Q: The target is a DUF6221 family protein from Micromonospora haikouensis.

Target sequence: MTDDLAMWLDQQLENQRLKGETLKTMAYALPGEAARFLTQTGDFLIGDVYAKRRVLDDAAEYVRNGAEAATDGMAVRVREHLALAYAEQDGYREEWRPT

Starting binder: MSEEKKEVLLKQLRLLLRMAKNNNFDGAEEIEELIELVENSDDVEKILEKIAKVRKIFADSKSSKDKEMREFGLMMLRVKIEYLKE

Folding the sequences together gives this model.
Amino acid sequence: MTDDLAMWLDQQLENQRLKGETLKTMAYALPGEAARFLTQTGDFLIGDVYAKRRVLDDAAEYVRNGAEAATDGMAVRVREHLALAYAEQDGYREEWRPT
Amino acid sequence: MSEEKKEVLLKQLRLLLRMAKNNNFDGAEEIEELIELVENSDDVEKILEKIAKVRKIFADSKSSKDKEMREFGLMMLRVKIEYLKE
Repeated sequence: MTDDLAMWLDQQLENQRLKGETLKTMAYALPGEAARFLTQTGDFLIGDVYAKRRVLDDAAEYVRNGAEAATDGMAVRVREHLALAYAEQDGYREEWRPT
Repeated sequence: MSEEKKEVLLKQLRLLLRMAKNNNFDGAEEIEELIELVENSDDVEKILEKIAKVRKIFADSKSSKDKEMREFGLMMLRVKIEYLKE
């Protein structure tokens, strides 16, 4: 269950990073204002992935350093909350939606 | 084909390759072959023919769990064709 969420979320984060990089590359072929918009949007998408990956890394380290089920539950909650950003993507499971 | 267009095309093809591998689309080997063709040739017509083959394989792929990313990849390949014709 948690392995499925973690794997699926990692796939969504990588897809978002790839979309951001693609937008920046498409900007090369466009005039100034359009190019600026695509570059800025691409940079945001990439930076957002970086930030979310740092949060996931910190949560994973917290679990490794803890010994209790409460620690494990927090890492699951972090994944569930971050996965909300991708709830409209294929493969999202409603059981992951936090309550 | 200008060196600028070649560089942009290669960057985008490498992104497409990563996308295909991340989503298990058919066509990763064909994308690798296309990258090599672009690196080693200035024959735009041959490159466009190979892009069309890759686009068809990508469109027909049934191995992906993420239909949206497949459609995004198809959009990217269409933009490439138009870019090269300019």

A: Every structure and every effect on binding discussed here is a computer prediction, not a measurement.

Q: What does Leu15Phe/Glu68Lys do to the starting binder?

A: Predicted affinity decreases. In the starting design, binder Leu15 rests against target Glu21, and binder Glu68 hydrogen-bonds to target Gln89. The variant has no reliable placement on the target, so its contacts are unknown. The bulkier ring, the reversed charge or both could be responsible. The starting binder remains the working design.

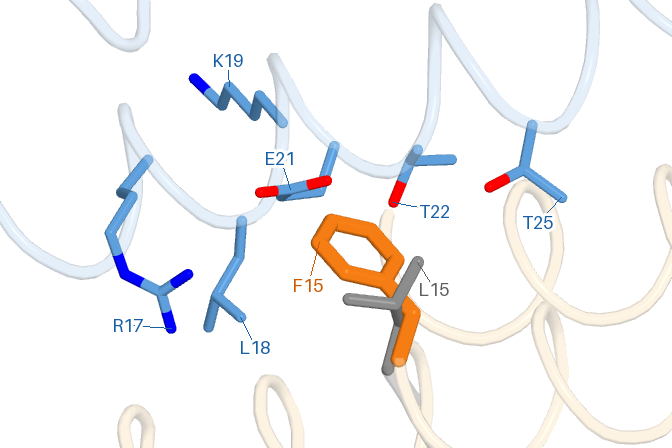
Leu15Phe overlaid on the earlier pose near target Leu18, Glu21 and Thr22, with the old side chain gray, the new one orange and target residues blue. In every panel, a dashed line is a polar contact in that particular model; some don't hold up in repeat predictions, and the text doesn't count them.

Q: What about Asn23Lys/Met76Phe?

A: This pair is predicted to impair binding. Binder Asn23 hydrogen-bonds to target Gln11 and Asn15, while binder Met76 lies against target Thr22. Lysine cannot accept hydrogen bonds as an amide does, and phenylalanine is less pliable than methionine. Either might matter, but the variant's position is too uncertain to tell, and it is set aside.

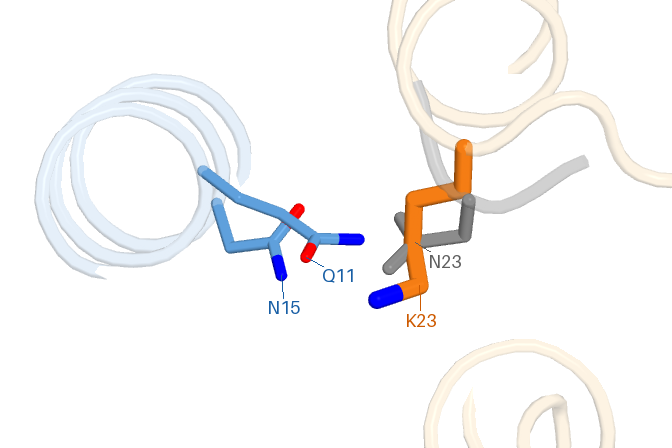
Asn23Lys overlaid on the earlier pose beside target Gln11 and Asn15.

Q: How does Asn22Thr/Asp66Arg fare?

A: Predicted affinity is essentially unchanged. Threonine at binder position 22 still touches target Glu14 but loses the asparagine's hydrogen bonds to target Gln11 and Asn15. In a binder loop, Asp66 sits near the similarly charged target Asp90, and arginine removes that pairing and hydrogen-bonds to target Gln11. A loss and a gain may be cancelling out. Neither mutation is kept.

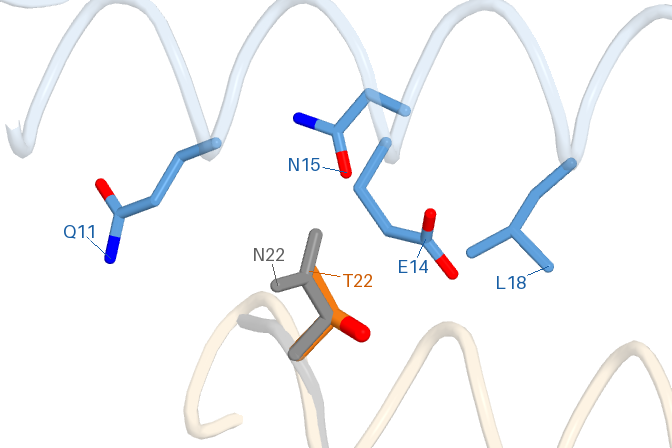
Asn22Thr with target Gln11, Glu14, Asn15 and Leu18.

Q: And Leu15His on its own?

A: It is predicted to impair binding and is dropped. Leucine on the binder's first helix packs against target Glu21, whereas the histidine variant finds no dependable pose. Although glutamate ends in a charge, its stem is nonpolar, and a leucine probably suits that surface better than a flat, polar ring.

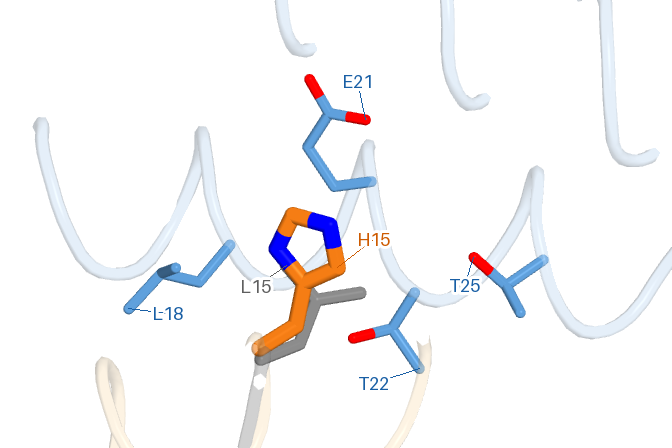
Leu15His overlaid on the earlier pose among target Leu18, Glu21, Thr22 and Thr25.

Q: What happens with Leu34Thr?

A: Predicted affinity increases greatly, and this variant becomes the working design. Position 34 is on the binder's second helix, and neither leucine nor threonine makes a lasting contact with the target there. Its contacts therefore do not explain the gain. The smaller, more polar side chain might alter how the binder's helices settle together, but that is conjecture.

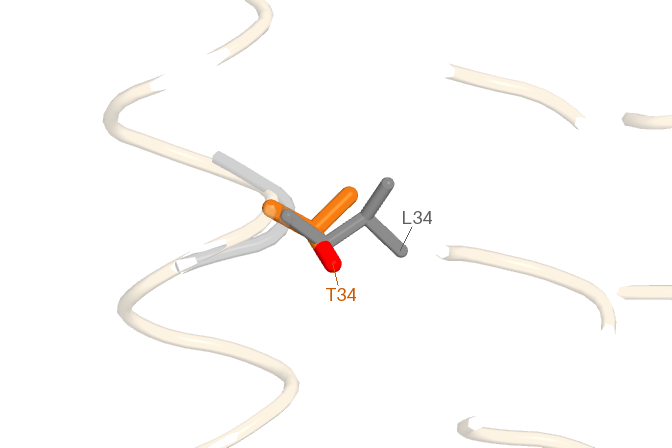
Leu34Thr, with no target residue near enough to be drawn.

Q: With Thr34 in place, what does Met69Arg do?

A: Predicted affinity decreases sharply, so the methionine stays. From the binder's fourth helix, Met69 lies against target Asn15 and Lys19. The arginine variant cannot be placed with confidence. A plausible reason is that it replaces a flexible nonpolar contact with a positive charge next to the target's lysine.

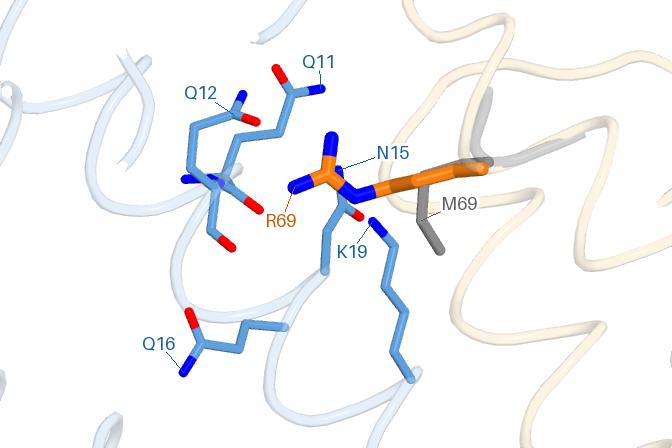
Met69Arg overlaid on the earlier pose near target Gln12, Asn15, Gln16 and Lys19.

Q: How about Phe72His?

A: It is predicted to impair binding severely and is not kept. Binder Phe72, also on the fourth helix, covers target Lys19, Thr22 and Leu23. With histidine, no credible arrangement of the complex emerges. Since both side chains are rings, the result suggests that this patch needs nonpolar character more than a ring shape.

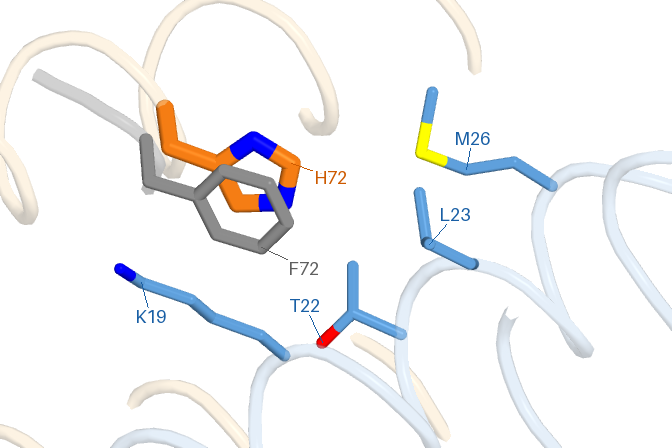
Phe72His overlaid on the earlier pose with target Lys19, Thr22, Leu23 and Met26.

Q: What comes of Arg18Asn/Phe72Leu?

A: Predicted affinity holds about level, and the working design stands. Binder Arg18 forms a salt bridge with target Glu14 and touches target Leu18, but it also sits near the positive target Arg17. Asparagine keeps only the Leu18 contact, giving up both the attraction and the repulsion. Binder Leu72 still meets target Lys19 and Thr22 but no longer Leu23, and a backbone hydrogen bond between binder Asn22 and target Gln11 disappears. At least in this pairing, a nonpolar residue without a ring seems acceptable at position 72.

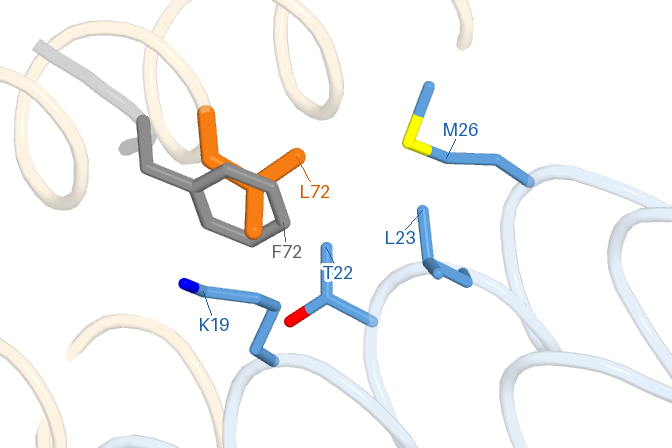
Phe72Leu with target Lys19, Thr22, Leu23 and Met26.

Q: And Lys11Thr/Leu15Ser?

A: There is a large decrease in predicted affinity, and both mutations are discarded. Binder Lys11 lies against target Thr25, and binder Leu15, one helical turn along, against target Glu21. The variant has no trustworthy pose. Both replacements are short and polar, so they may leave this stretch of the target uncovered, though their effects cannot be separated.

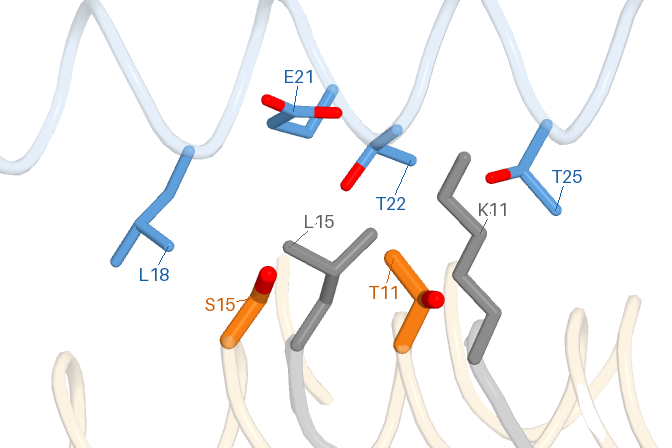
Leu15Ser and Lys11Thr with target Leu18, Glu21, Thr22 and Thr25.

Q: What is the effect of Gln12Thr/Asn22Ser?

A: The pair is predicted to impair binding badly and goes no further. Binder Gln12 both packs against target Thr25 and hydrogen-bonds to it, while the shorter threonine only grazes it. Binder Asn22 engages target Gln11, Glu14 and Asn15, and serine retains just a hydrogen bond to Gln11. Binder Lys11 and Arg18 also lose their packing on target Thr25 and Leu18, respectively. Binder Lys80 gains contacts with target Thr25, apparently too little to compensate. Threonine at position 22 is tolerated alongside Arg66, so the loss cannot simply be assigned to removing the asparagine.

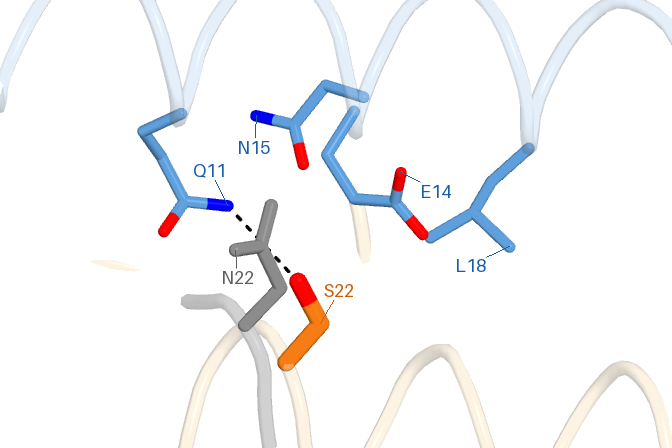
Asn22Ser with target Gln11, Glu14, Asn15 and Leu18.

Q: What does Asn23Gln do?

A: Predicted affinity decreases steeply, so Asn23 is retained. In the working design, this binder residue hydrogen-bonds to target Asn15, and the glutamine variant has no well-defined position on the target. Glutamine carries the same amide on a chain one carbon longer, which suggests that reach matters here as well as chemistry.

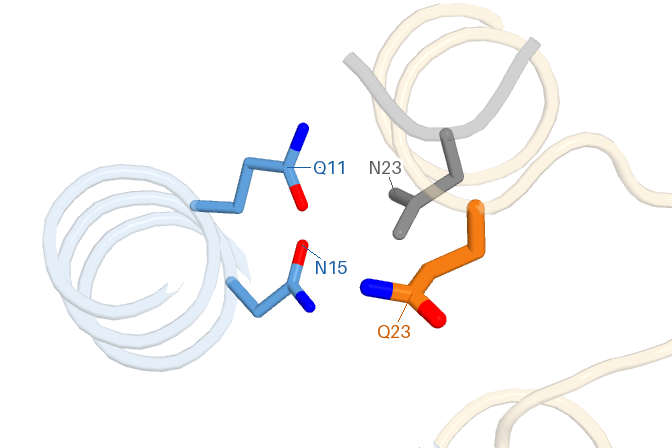
Asn23Gln beside target Gln11 and Asn15.

Q: And the combination Asn23Gln/Phe72Gly?

A: This too is predicted to impair binding heavily, and it is dropped. Besides altering the partner of target Asn15, it removes the binder side chain covering target Lys19, Thr22 and Leu23, and glycine tends to destabilize helices. No reliable pose results. Asn23Gln alone already causes a large predicted loss, so the glycine's share is unknown.

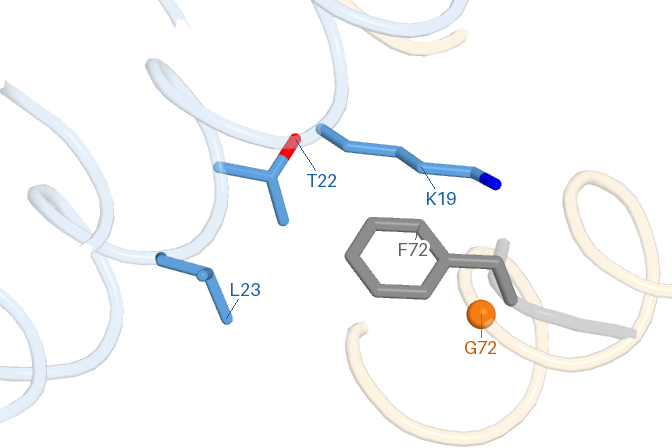
Phe72Gly overlaid on the earlier pose with target Lys19, Thr22 and Leu23.

Q: How does Arg18Gln/Asp66Asn turn out?

A: Predicted affinity increases, and both mutations join the working design. Binder Gln18 gives up the salt bridge to target Glu14 but keeps the packing on target Leu18, and it hydrogen-bonds to target Arg17, which the arginine faced with a like charge. In the binder loop, Asp66 only brushes target Asp90, whereas Asn66 makes a backbone hydrogen bond with it. Each mutation puts a neutral amide near a target residue that shared the old side chain's charge. That is a reasonable explanation, although neither can be credited alone.

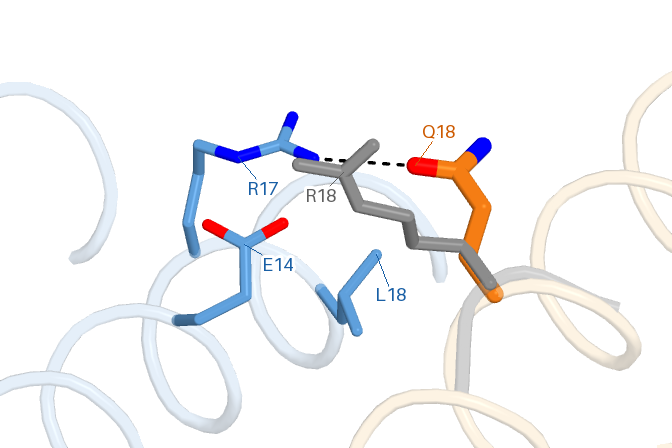
Arg18Gln with target Glu14, Arg17 and Leu18.

Q: What about Met19Ile/Tyr83Met?

A: It is predicted to improve binding, so the working design takes both. Binder Met19 touches target Leu18 and Thr22, and isoleucine touches only Leu18. Binder Leu15 now reaches target Thr22, while binder Phe72 loses target Leu23. At binder position 83, neither the tyrosine nor the methionine holds a steady contact with the target. The more compact isoleucine may let its neighbors fit better, but the contacts do not clearly account for the gain or show which mutation provides it.

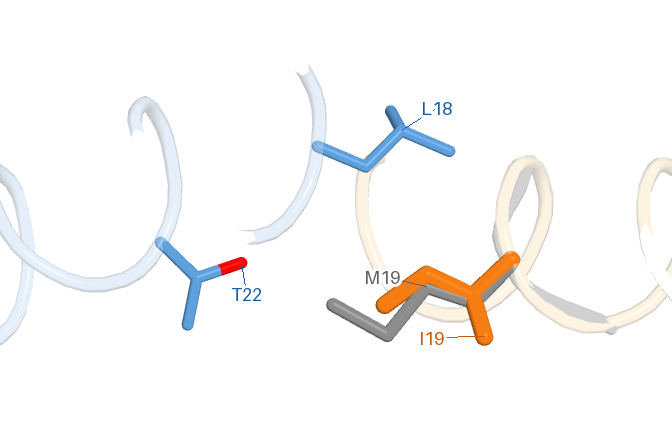
Met19Ile with target Leu18 and Thr22.

Q: What happens with Met75Leu?

A: Predicted affinity barely moves, and the mutation is not adopted. Met75, on the binder's fourth helix, rests against target Met26, and the shorter leucine has no consistent target contact. That contact therefore seems to contribute little.

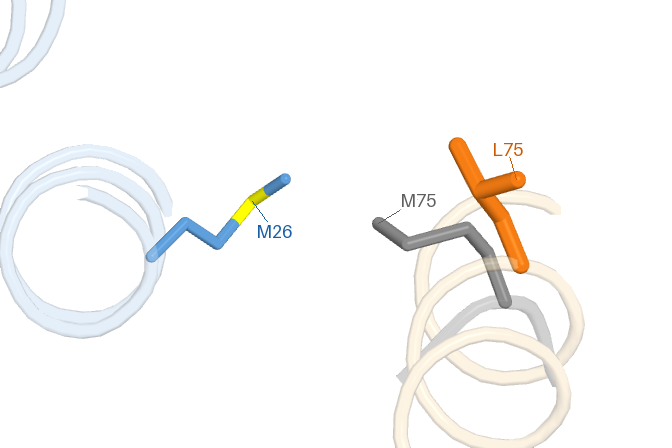
Met75Leu beside target Met26.

Q: And Glu4Arg?

A: No appreciable change in binding is predicted, so Glu4 stays. Near the start of the binder's first helix, it packs against target Tyr28. Arginine keeps that packing and adds a hydrogen bond to the tyrosine. The position appears to accept a long side chain of either charge, and an extra hydrogen bond need not bring a benefit.

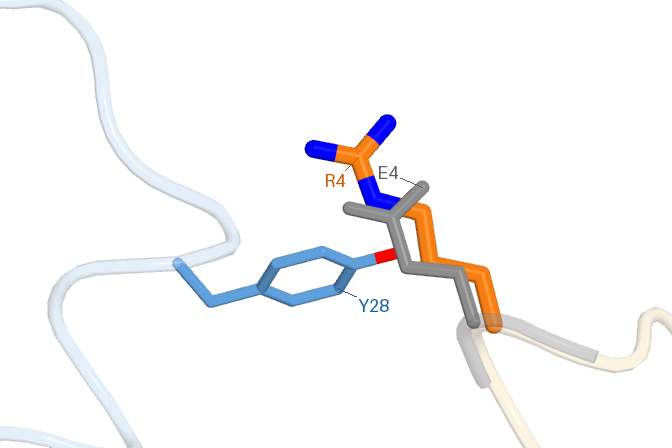
Glu4Arg beside target Tyr28.

Q: Which design comes out best overall?

A: The one carrying Arg18Gln/Met19Ile/Leu34Thr/Asp66Asn/Tyr83Met. Its predicted affinity is far higher than that of the starting binder, and its interface is modelled with confidence.

Final binder: MSEEKKEVLLKQLRLLLQIAKNNNFDGAEEIEETIELVENSDDVEKILEKIAKVRKIFADSKSSKNKEMREFGLMMLRVKIEMLKE

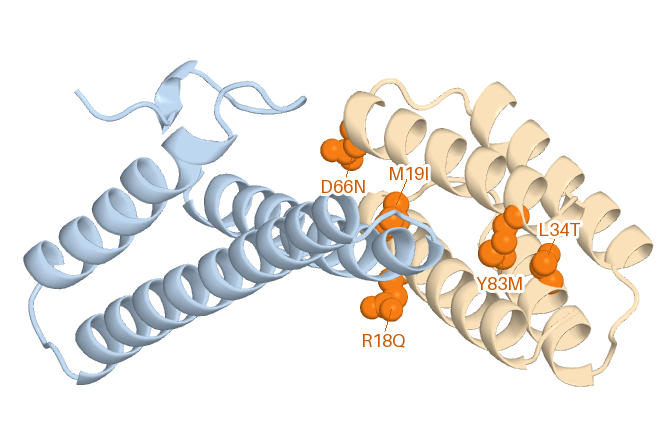
The whole final complex, with the target pale blue, the binder pale orange and the side chains that differ from the start as orange spheres.

Q: What does this target want from a binder?

A: The predictions favor a nonpolar center with polar contacts around it, supplied mainly by the binder's first and fourth helices. In the center, binder Leu15 covers target Glu21 and Thr22, binder Ile19 meets target Leu18, and binder Met69, Phe72 and Met76 lie along target Asn15, Lys19 and Thr22. Histidine at binder position 15 or 72 and arginine at 69 are changes to avoid, while leucine at 72 appears tolerable.

Among the polar contacts, the predictions favor asparagine at binder position 23, facing target Asn15, where even glutamine is costly. The best design also keeps binder Asn22 against target Gln11, Glu14 and Asn15, and the long binder Lys11 and Gln12 against target Thr25. Both paired mutations that shorten one of those two long side chains fare poorly. Neutral amides at binder positions 18 and 66, taken together, are preferred to like charges near target Arg17 and Asp90. Binder Glu68 adds a salt bridge to target Lys19 and a hydrogen bond to target Gln89.

Binder positions 4 and 75 look more forgiving. The predictions also strongly favor threonine over leucine at binder position 34, so a residue with no steady target contact can still matter.